The target is a PaaI family thioesterase.

Target sequence: MDIANAFLEHLGTRLVAWETGFCRLELDIEPRHLNRQSSLQGGVTATLLDAACGYAGLITDADGQPVNALTLMLSISYHARAQEGLLIAEGRVTGGGRRIYFASAELRTADGRLVATAQGTFKRS

Starting minibinder sequence: MLPLNVKEFKEKFKVDPDFFKNPSFKLELDDDDDIYQATVEDKKGDLWRVLAYKMDDELKFSAIKL

The two are predicted to dock like this:
């Protein structure tokens, strides 16, 4: 499934699984994702978590077209550093309705170490 | 993050829900949605960023502690 977002494509983010209420994004860490201490930039972490929440809430309208989502509020907790390898972001809708929904996401390394978590409030157009 | 209803909001925060009727708190969105955002103080003195919006014709509040 293609990601129709130039920023996510630029980072190298891949949407590898999706179903209603859930998505999985993957990113292979490259030097361009790291800060001067060779740790994953906090902004890259935030981007992956935000995108995971957004894609988890993806629905289609009556014409089969994707409905855009806007982030209204996102809270992120940073748990651990990441410096290399595969990152996996998984987003899940946790409640709400058609117009406003709530979602959470977790970012982990391939071996399962929790890098960060997020939860937020999102609005569909 | 589960939203608060009106009763829960009144129990937690110093301001009344009518606080969010102030037009200056309204988010500038391209559609006609009425979503409001402000920083408010809870009864313990802690500050929170709060979104106020209707869901299923009920007023709801999403809040993150600052």

Every structure and outcome here comes from prediction, and none from measurement.

The first mutant carries A52S, in strand 3 of the binder, and predicted binding is essentially unchanged. Neither alanine nor serine keeps in contact with the target, so the added hydroxyl has no evident partner there. The starting design remains the template, meaning the best design so far, from which each mutant is made and against which it is judged.

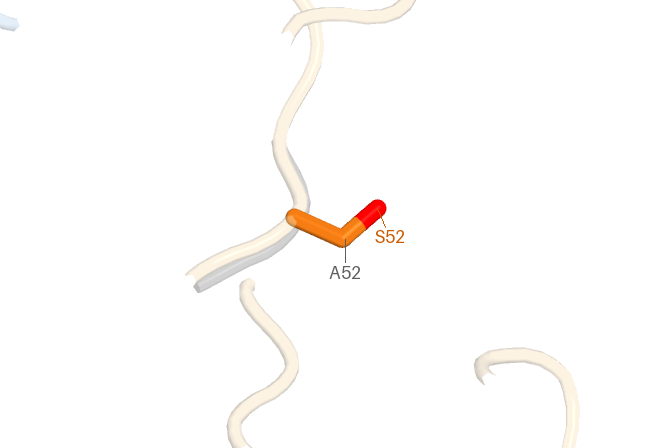
A52S, with the old side chain gray and the new one orange; target residues, blue in other close-ups, are too distant to be drawn. Only one of the repeated predictions is pictured each time, with dashes for its possible hydrogen bonds; the text follows the consensus of the predictions, so the two can differ.

Together, P3I in strand 1, D31E in a loop and K54E in strand 3 are predicted to stabilize the complex. Ile3 lies against target Phe102, as proline did, and Glu54 keeps a backbone hydrogen bond to target Arg99. Position 31 gives up its salt bridge to target Lys123, while binder Met1 gains contact with target Gly120 and binder Asp33 stops resting against Arg99. Isoleucine may suit a strand better than proline, and glutamate may be more welcome than lysine near an arginine, but neither effect is isolated. All three replacements enter the template.

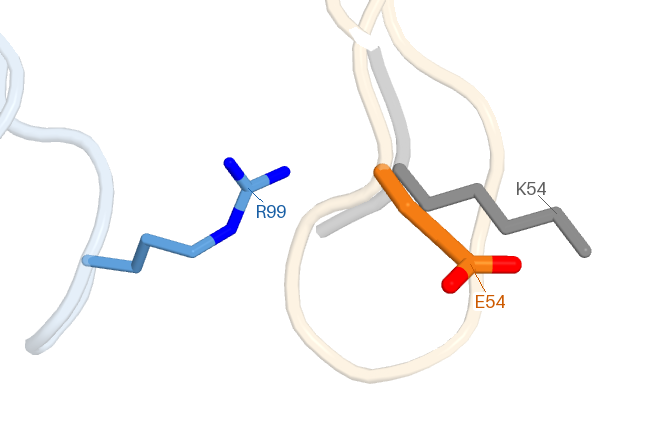
K54E, shown with target Arg99.

With L29G in a loop and I35V in strand 2, computed binding goes down. Glycine loses the contact of Leu29 with target Leu70, and valine still reaches target Leu72 but no longer Lys123. Salt bridges to target Arg99 and Lys123 pass from binder Asp33 to its neighbors Asp34 and Asp32. Both replacements remove nonpolar surface, a loss that the rearranged charges apparently do not repay. The template is kept.

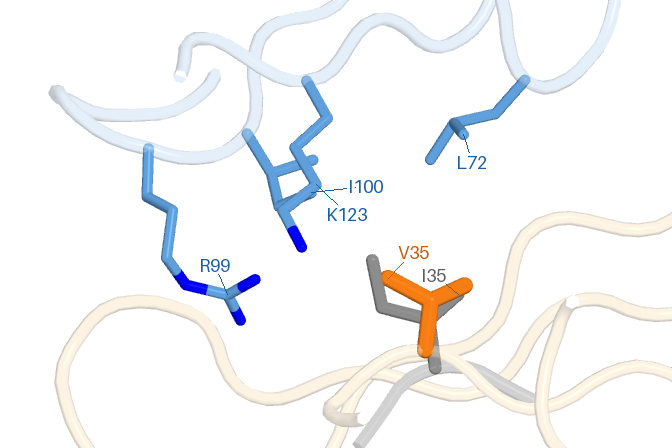
I35V among target Leu72, Arg99, Ile100 and Lys123.

The mutant combining D33Q in a loop with S62E in strand 4 is far less likely to bind, by the model. In the template, Asp33 pairs with target Arg99 and Lys123, and Ser62 hydrogen-bonds to target Thr121. The mutant cannot be placed reliably on the target, so its contacts are unknown. Removing a complementary charge or putting a longer, charged group in place of serine could each be costly, and neither replacement is retained.

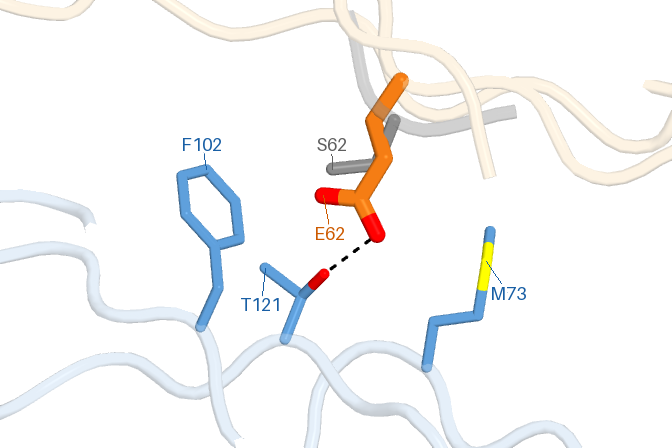
S62E, with target Met73, Phe102 and Thr121.

Predicted binding is reduced by the loop replacement D33I together with R49K and E54H in strand 3. Ile33 touches target Ile100 and Lys123 but cannot form salt bridges, which binder Asp32 takes over. Lys49 meets target Met73 more fully than arginine did, whereas His54 loses the backbone hydrogen bond to target Arg99 and only grazes Ile100. Losing acidic groups near a basic patch plausibly outweighs the added packing. The template stands.

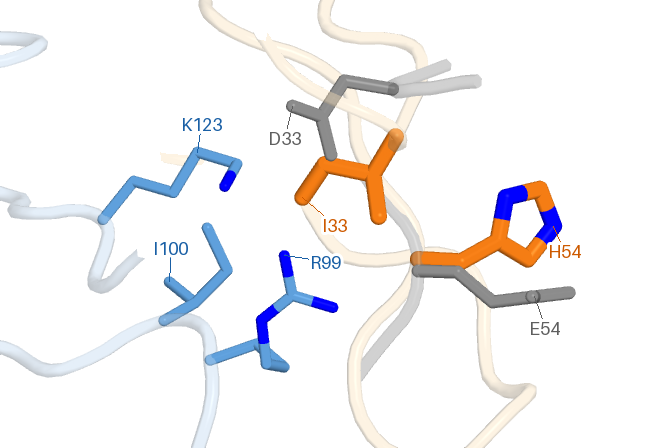
D33I and E54H beside target Arg99, Ile100 and Lys123.

On its own, S62Q is predicted to destabilize the complex severely. The strand 4 serine that hydrogen-bonds to target Thr121 is gone, and no trustworthy bound arrangement emerges. Glutamine is neutral and can also form hydrogen bonds, so the likely problem is its length: the site seems to need a polar group held close to the backbone. The template keeps Ser62.

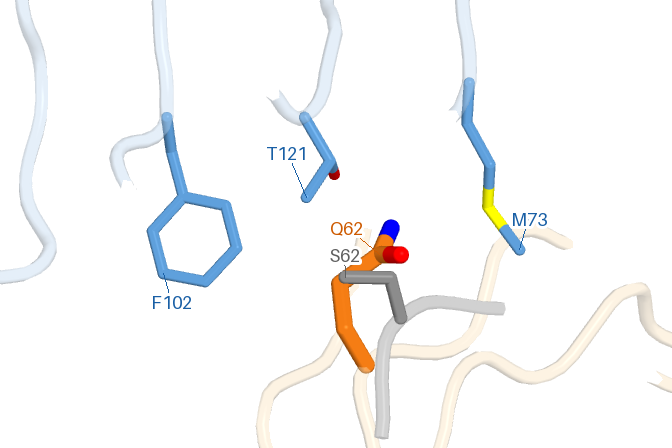
S62Q, with target Met73, Phe102 and Thr121.

A mutant bearing I35Q, L51F and I64L, in strands 2, 3 and 4, is predicted to bind much more weakly. In the template, Ile35 covers target Leu72 and Lys123, Leu51 sits on target Leu72, Met73 and Thr121, and Ile64 meets target Met73 and Ser75. The model finds no dependable placement for the mutant. Polarity, bulk and branching all change across this hydrophobic surface, so the blame cannot be apportioned, and all three are dropped.

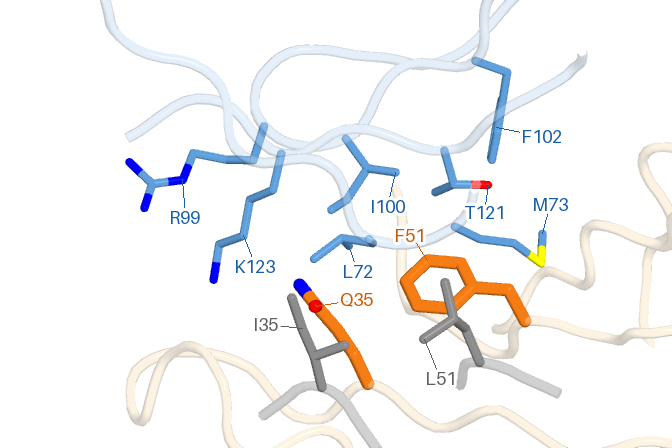
L51F and I35Q, with target Leu72, Met73, Arg99, Ile100, Phe102, Thr121 and Lys123.

Computed binding goes up with L47K and M55I, both in strand 3. Position 47 has no lasting contact with the target before or after. Ile55 preserves the contacts of methionine with target Gly96 and Phe102 and adds Ile100, while binder Met1 now reaches target Met73. A better fit of the branched side chain in this nonpolar patch is a reasonable inference, although Lys47 may contribute indirectly. This mutant becomes the template.

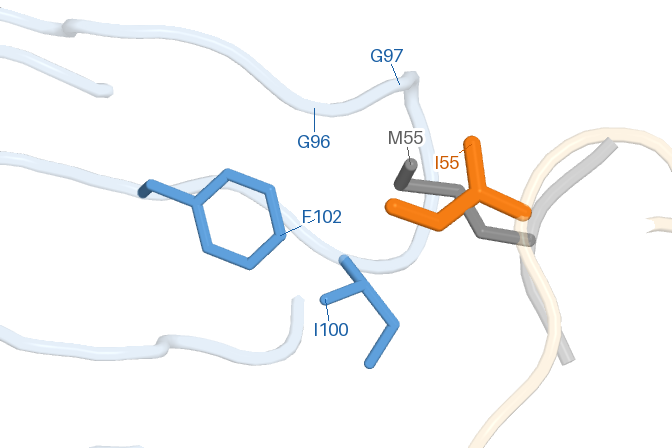
M55I, with target Gly96, Gly97, Ile100 and Phe102.

K60M, in strand 4, leaves predicted binding about where it was. Neither residue engages the target steadily, which probably explains why trading a charge for a nonpolar side chain matters so little. The template retains Lys60.

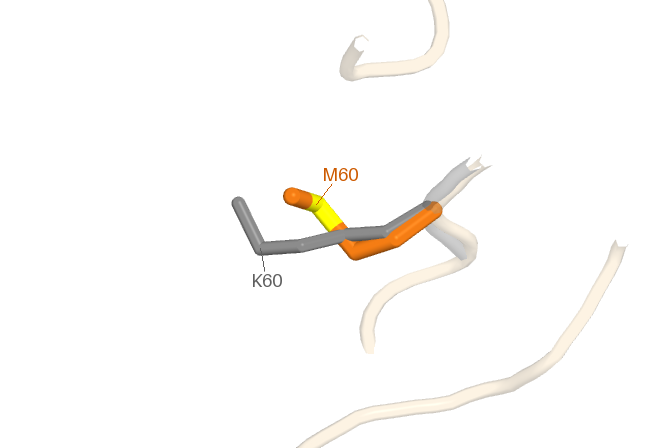
K60M, with no target residue near enough to be drawn.

The pair I3M, in strand 1, and L29M, in a loop, is predicted to destabilize the complex greatly. The methionines keep the same target partners, Phe102 and Leu70 respectively. Elsewhere, binder Leu51 parts from target Thr121, and binder Asp32 gains a salt bridge to target Lys123. Flexible methionines may pack less firmly than branched residues, but the contacts do not explain so large a loss. The template is unaltered.

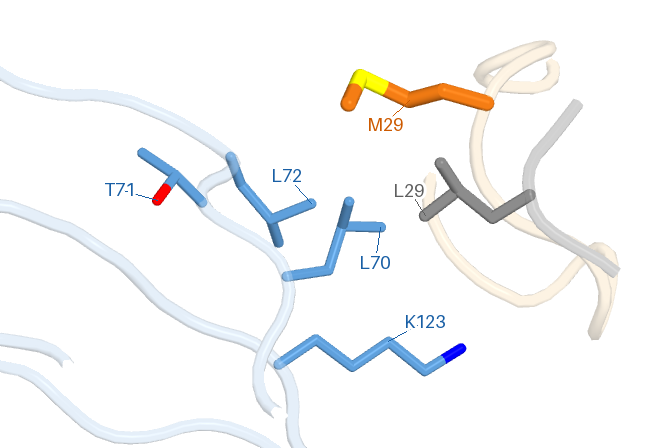
L29M near target Leu70, Thr71, Leu72 and Lys123.

M1H at the amino terminus and S62W in strand 4 make the design far less likely to bind, by the model. The template's Met1 lies across target Met73, Gln119 and Gly120, with a backbone hydrogen bond to Gln119, while its Ser62 bonds to target Thr121. No reliable complex is obtained for the mutant, which is set aside. Tryptophan fits the pattern of larger residues faring poorly at position 62, leaving the effect of His1 unresolved.

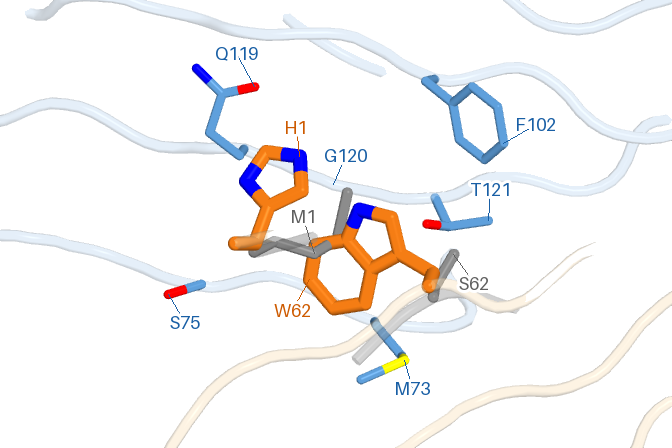
M1H and S62W, with target Met73, Ser75, Phe102, Gln119, Gly120 and Thr121.

After the loop replacements N22Q and S24E, computed binding is roughly level. Neither position has a persistent target partner in either design, so the extra length and charge seem to matter little to the interface. They are not carried forward.

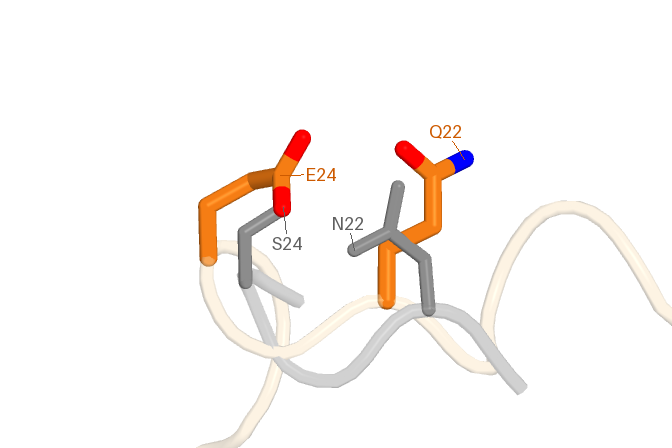
N22Q and S24E, with no target residue close enough to appear.

With Y53W and E54D in strand 3, predicted binding is sharply reduced. Trp53 retains target Ile100 and Phe102 but loses the contact tyrosine made with Thr121, and Asp54 lacks the backbone hydrogen bond to target Arg99. Among other shifts, binder Ile55 leaves target Gly96 and Phe102, and binder Met1 trades target Met73 for Phe102. The larger ring, the shorter acid or both may displace this stretch of strand. The template stays as it is.

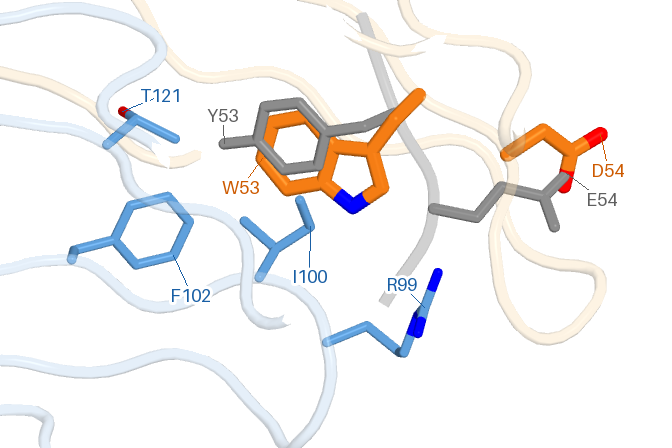
Y53W and E54D, with target Arg99, Ile100, Phe102 and Thr121.

The mutant with L29F and D30L in a loop and I55N in strand 3 is predicted to bind far more weakly. In the current template, Leu29 touches target Leu70, Asp30 forms a salt bridge with target Lys123, and Ile55 nestles against target Gly96, Ile100 and Phe102. The mutant has no convincing bound structure and is discarded. A polar amide in that nonpolar patch is a plausible cause, though the loop replacements may share responsibility.

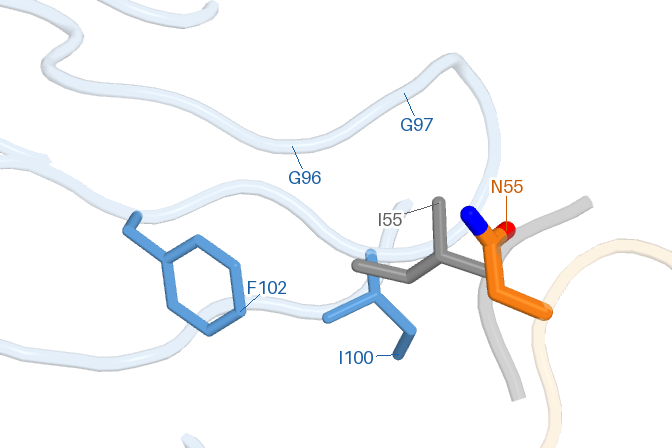
I55N, with target Gly96, Gly97, Ile100 and Phe102.

When I3T in strand 1 accompanies A63L and I64L in strand 4, computed binding goes down steeply. Thr3 still meets target Phe102, position 63 still only brushes target Met73, and Leu64 remains on target Met73 and Ser75. Binder Glu54, however, loses its backbone hydrogen bond to target Arg99. A less hydrophobic partner for Phe102 or an altered strand shape may matter, but the contacts explain the result only in part. None of the three is adopted.

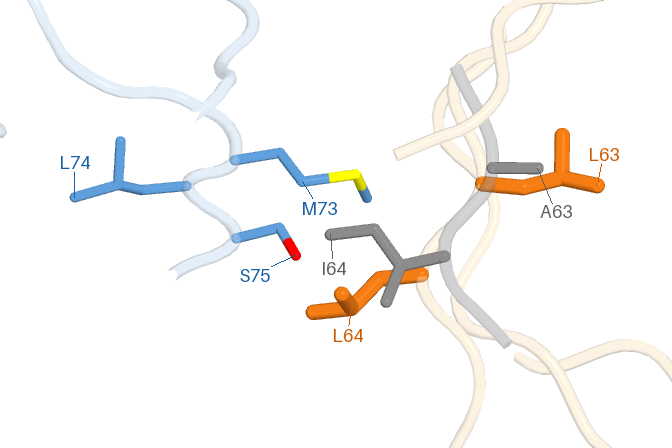
I64L and A63L beside target Met73, Leu74 and Ser75.

L51Q in strand 3 with A63I in strand 4 is predicted to destabilize the complex strongly. Gln51 stays against target Leu72 and Met73 and adds a hydrogen bond to the Leu72 backbone, but loses target Thr121. Ile63, like alanine, scarcely reaches Met73, which binder Ser62 now contacts. Burying an amide costs its interactions with water, and the new bond may not cover that cost, although an effect of Ile63 cannot be excluded. The template is retained.

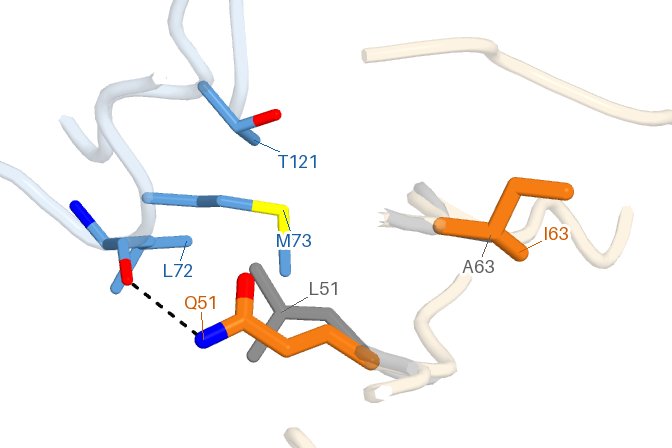
L51Q and A63I, with target Leu72, Met73 and Thr121.

Predicted binding is improved by the single loop replacement D30P. The salt bridge from Asp30 to target Lys123 disappears, and proline only skims target Leu70. Its neighbors rearrange, however: binder Leu29 moves from Leu70 onto Lys123, and binder Glu31 pairs with that lysine and rests against target Ser125. Because proline restricts the backbone, it probably helps by favoring a loop shape that presents these neighbors well. Pro30 joins the template.

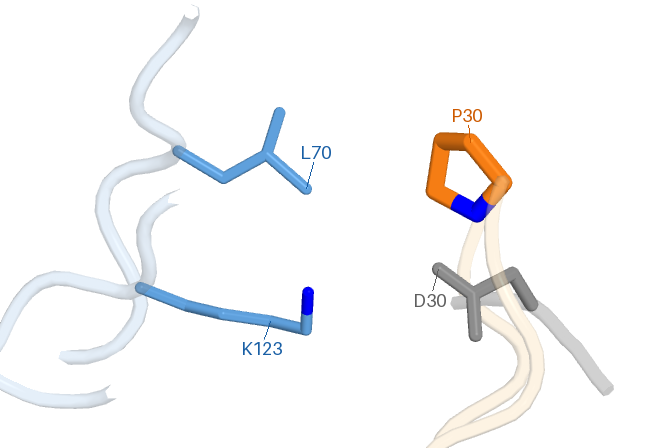
D30P, with target Leu70 and Lys123.

Combining I3V in strand 1 with L29W in the loop gives a mutant much less likely to bind, by the model. Val3 remains on target Phe102, but Trp29 lies against target Leu70, whereas leucine lay against Lys123. Binder Pro30 now touches that lysine, binder Glu31 loses both its salt bridge and target Ser125, and binder Asp33 no longer leans on target Arg99. The bulky indole seems to undo the loop arrangement, and the smaller valine may add to the loss. Neither is kept.

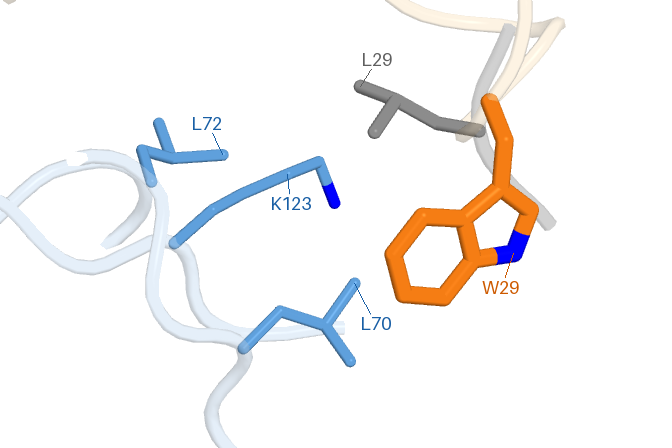
L29W, with target Leu70, Leu72 and Lys123.

The best design is thus the template carrying P3I, D30P, D31E, L47K, K54E and M55I. It is predicted to bind far more tightly than the starting design, and its interface is modelled with confidence.

Final sequence: MLILNVKEFKEKFKVDPDFFKNPSFKLELPEDDDIYQATVEDKKGDKWRVLAYEIDDELKFSAIKL

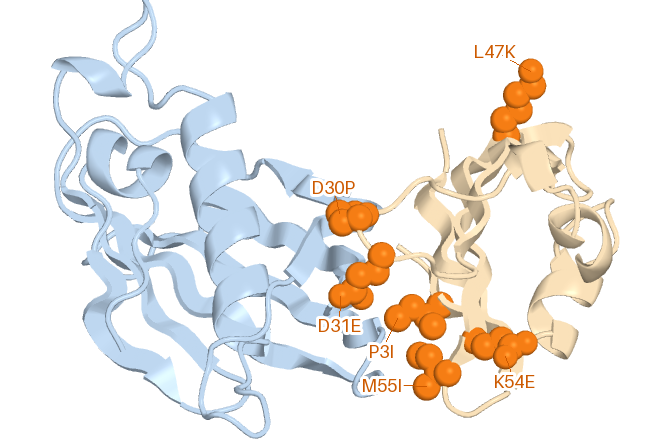
The whole final complex, with the target pale blue, the binder pale orange and the side chains that differ from the start as orange spheres.

Against this target, the predictions favor a closely fitted, mostly nonpolar sheet face. Binder Ile35, Leu51 and Ile64 cover the target strand bearing Leu72, Met73 and Ser75, while binder Ile3, Tyr53 and Ile55 gather around target Phe102, the latter two also reaching Ile100. Position 62 is best left as a small serine, bonded to target Thr121. Binder Met1 and Glu54 supply backbone hydrogen bonds to target Gln119 and Arg99. Beside target Arg99 and Lys123, the predictions favor an acidic binder loop, with Glu31 and Asp33 forming salt bridges, Leu29 providing packing and Pro30 apparently setting the shape.

The clearest thing to avoid, by the model, is a larger side chain at binder position 62. Mutants with several replacements also argue, less directly, against polar residues at 3, 35, 51 and 55, bulkier aromatics at 29, 51 and 53, trimming the aliphatic side chains at 3, 29 and 35, and removing the acids at 33 and 54. The replacements tried at 22, 24, 52 and 60, which lack steady target contacts, make little difference to predicted binding.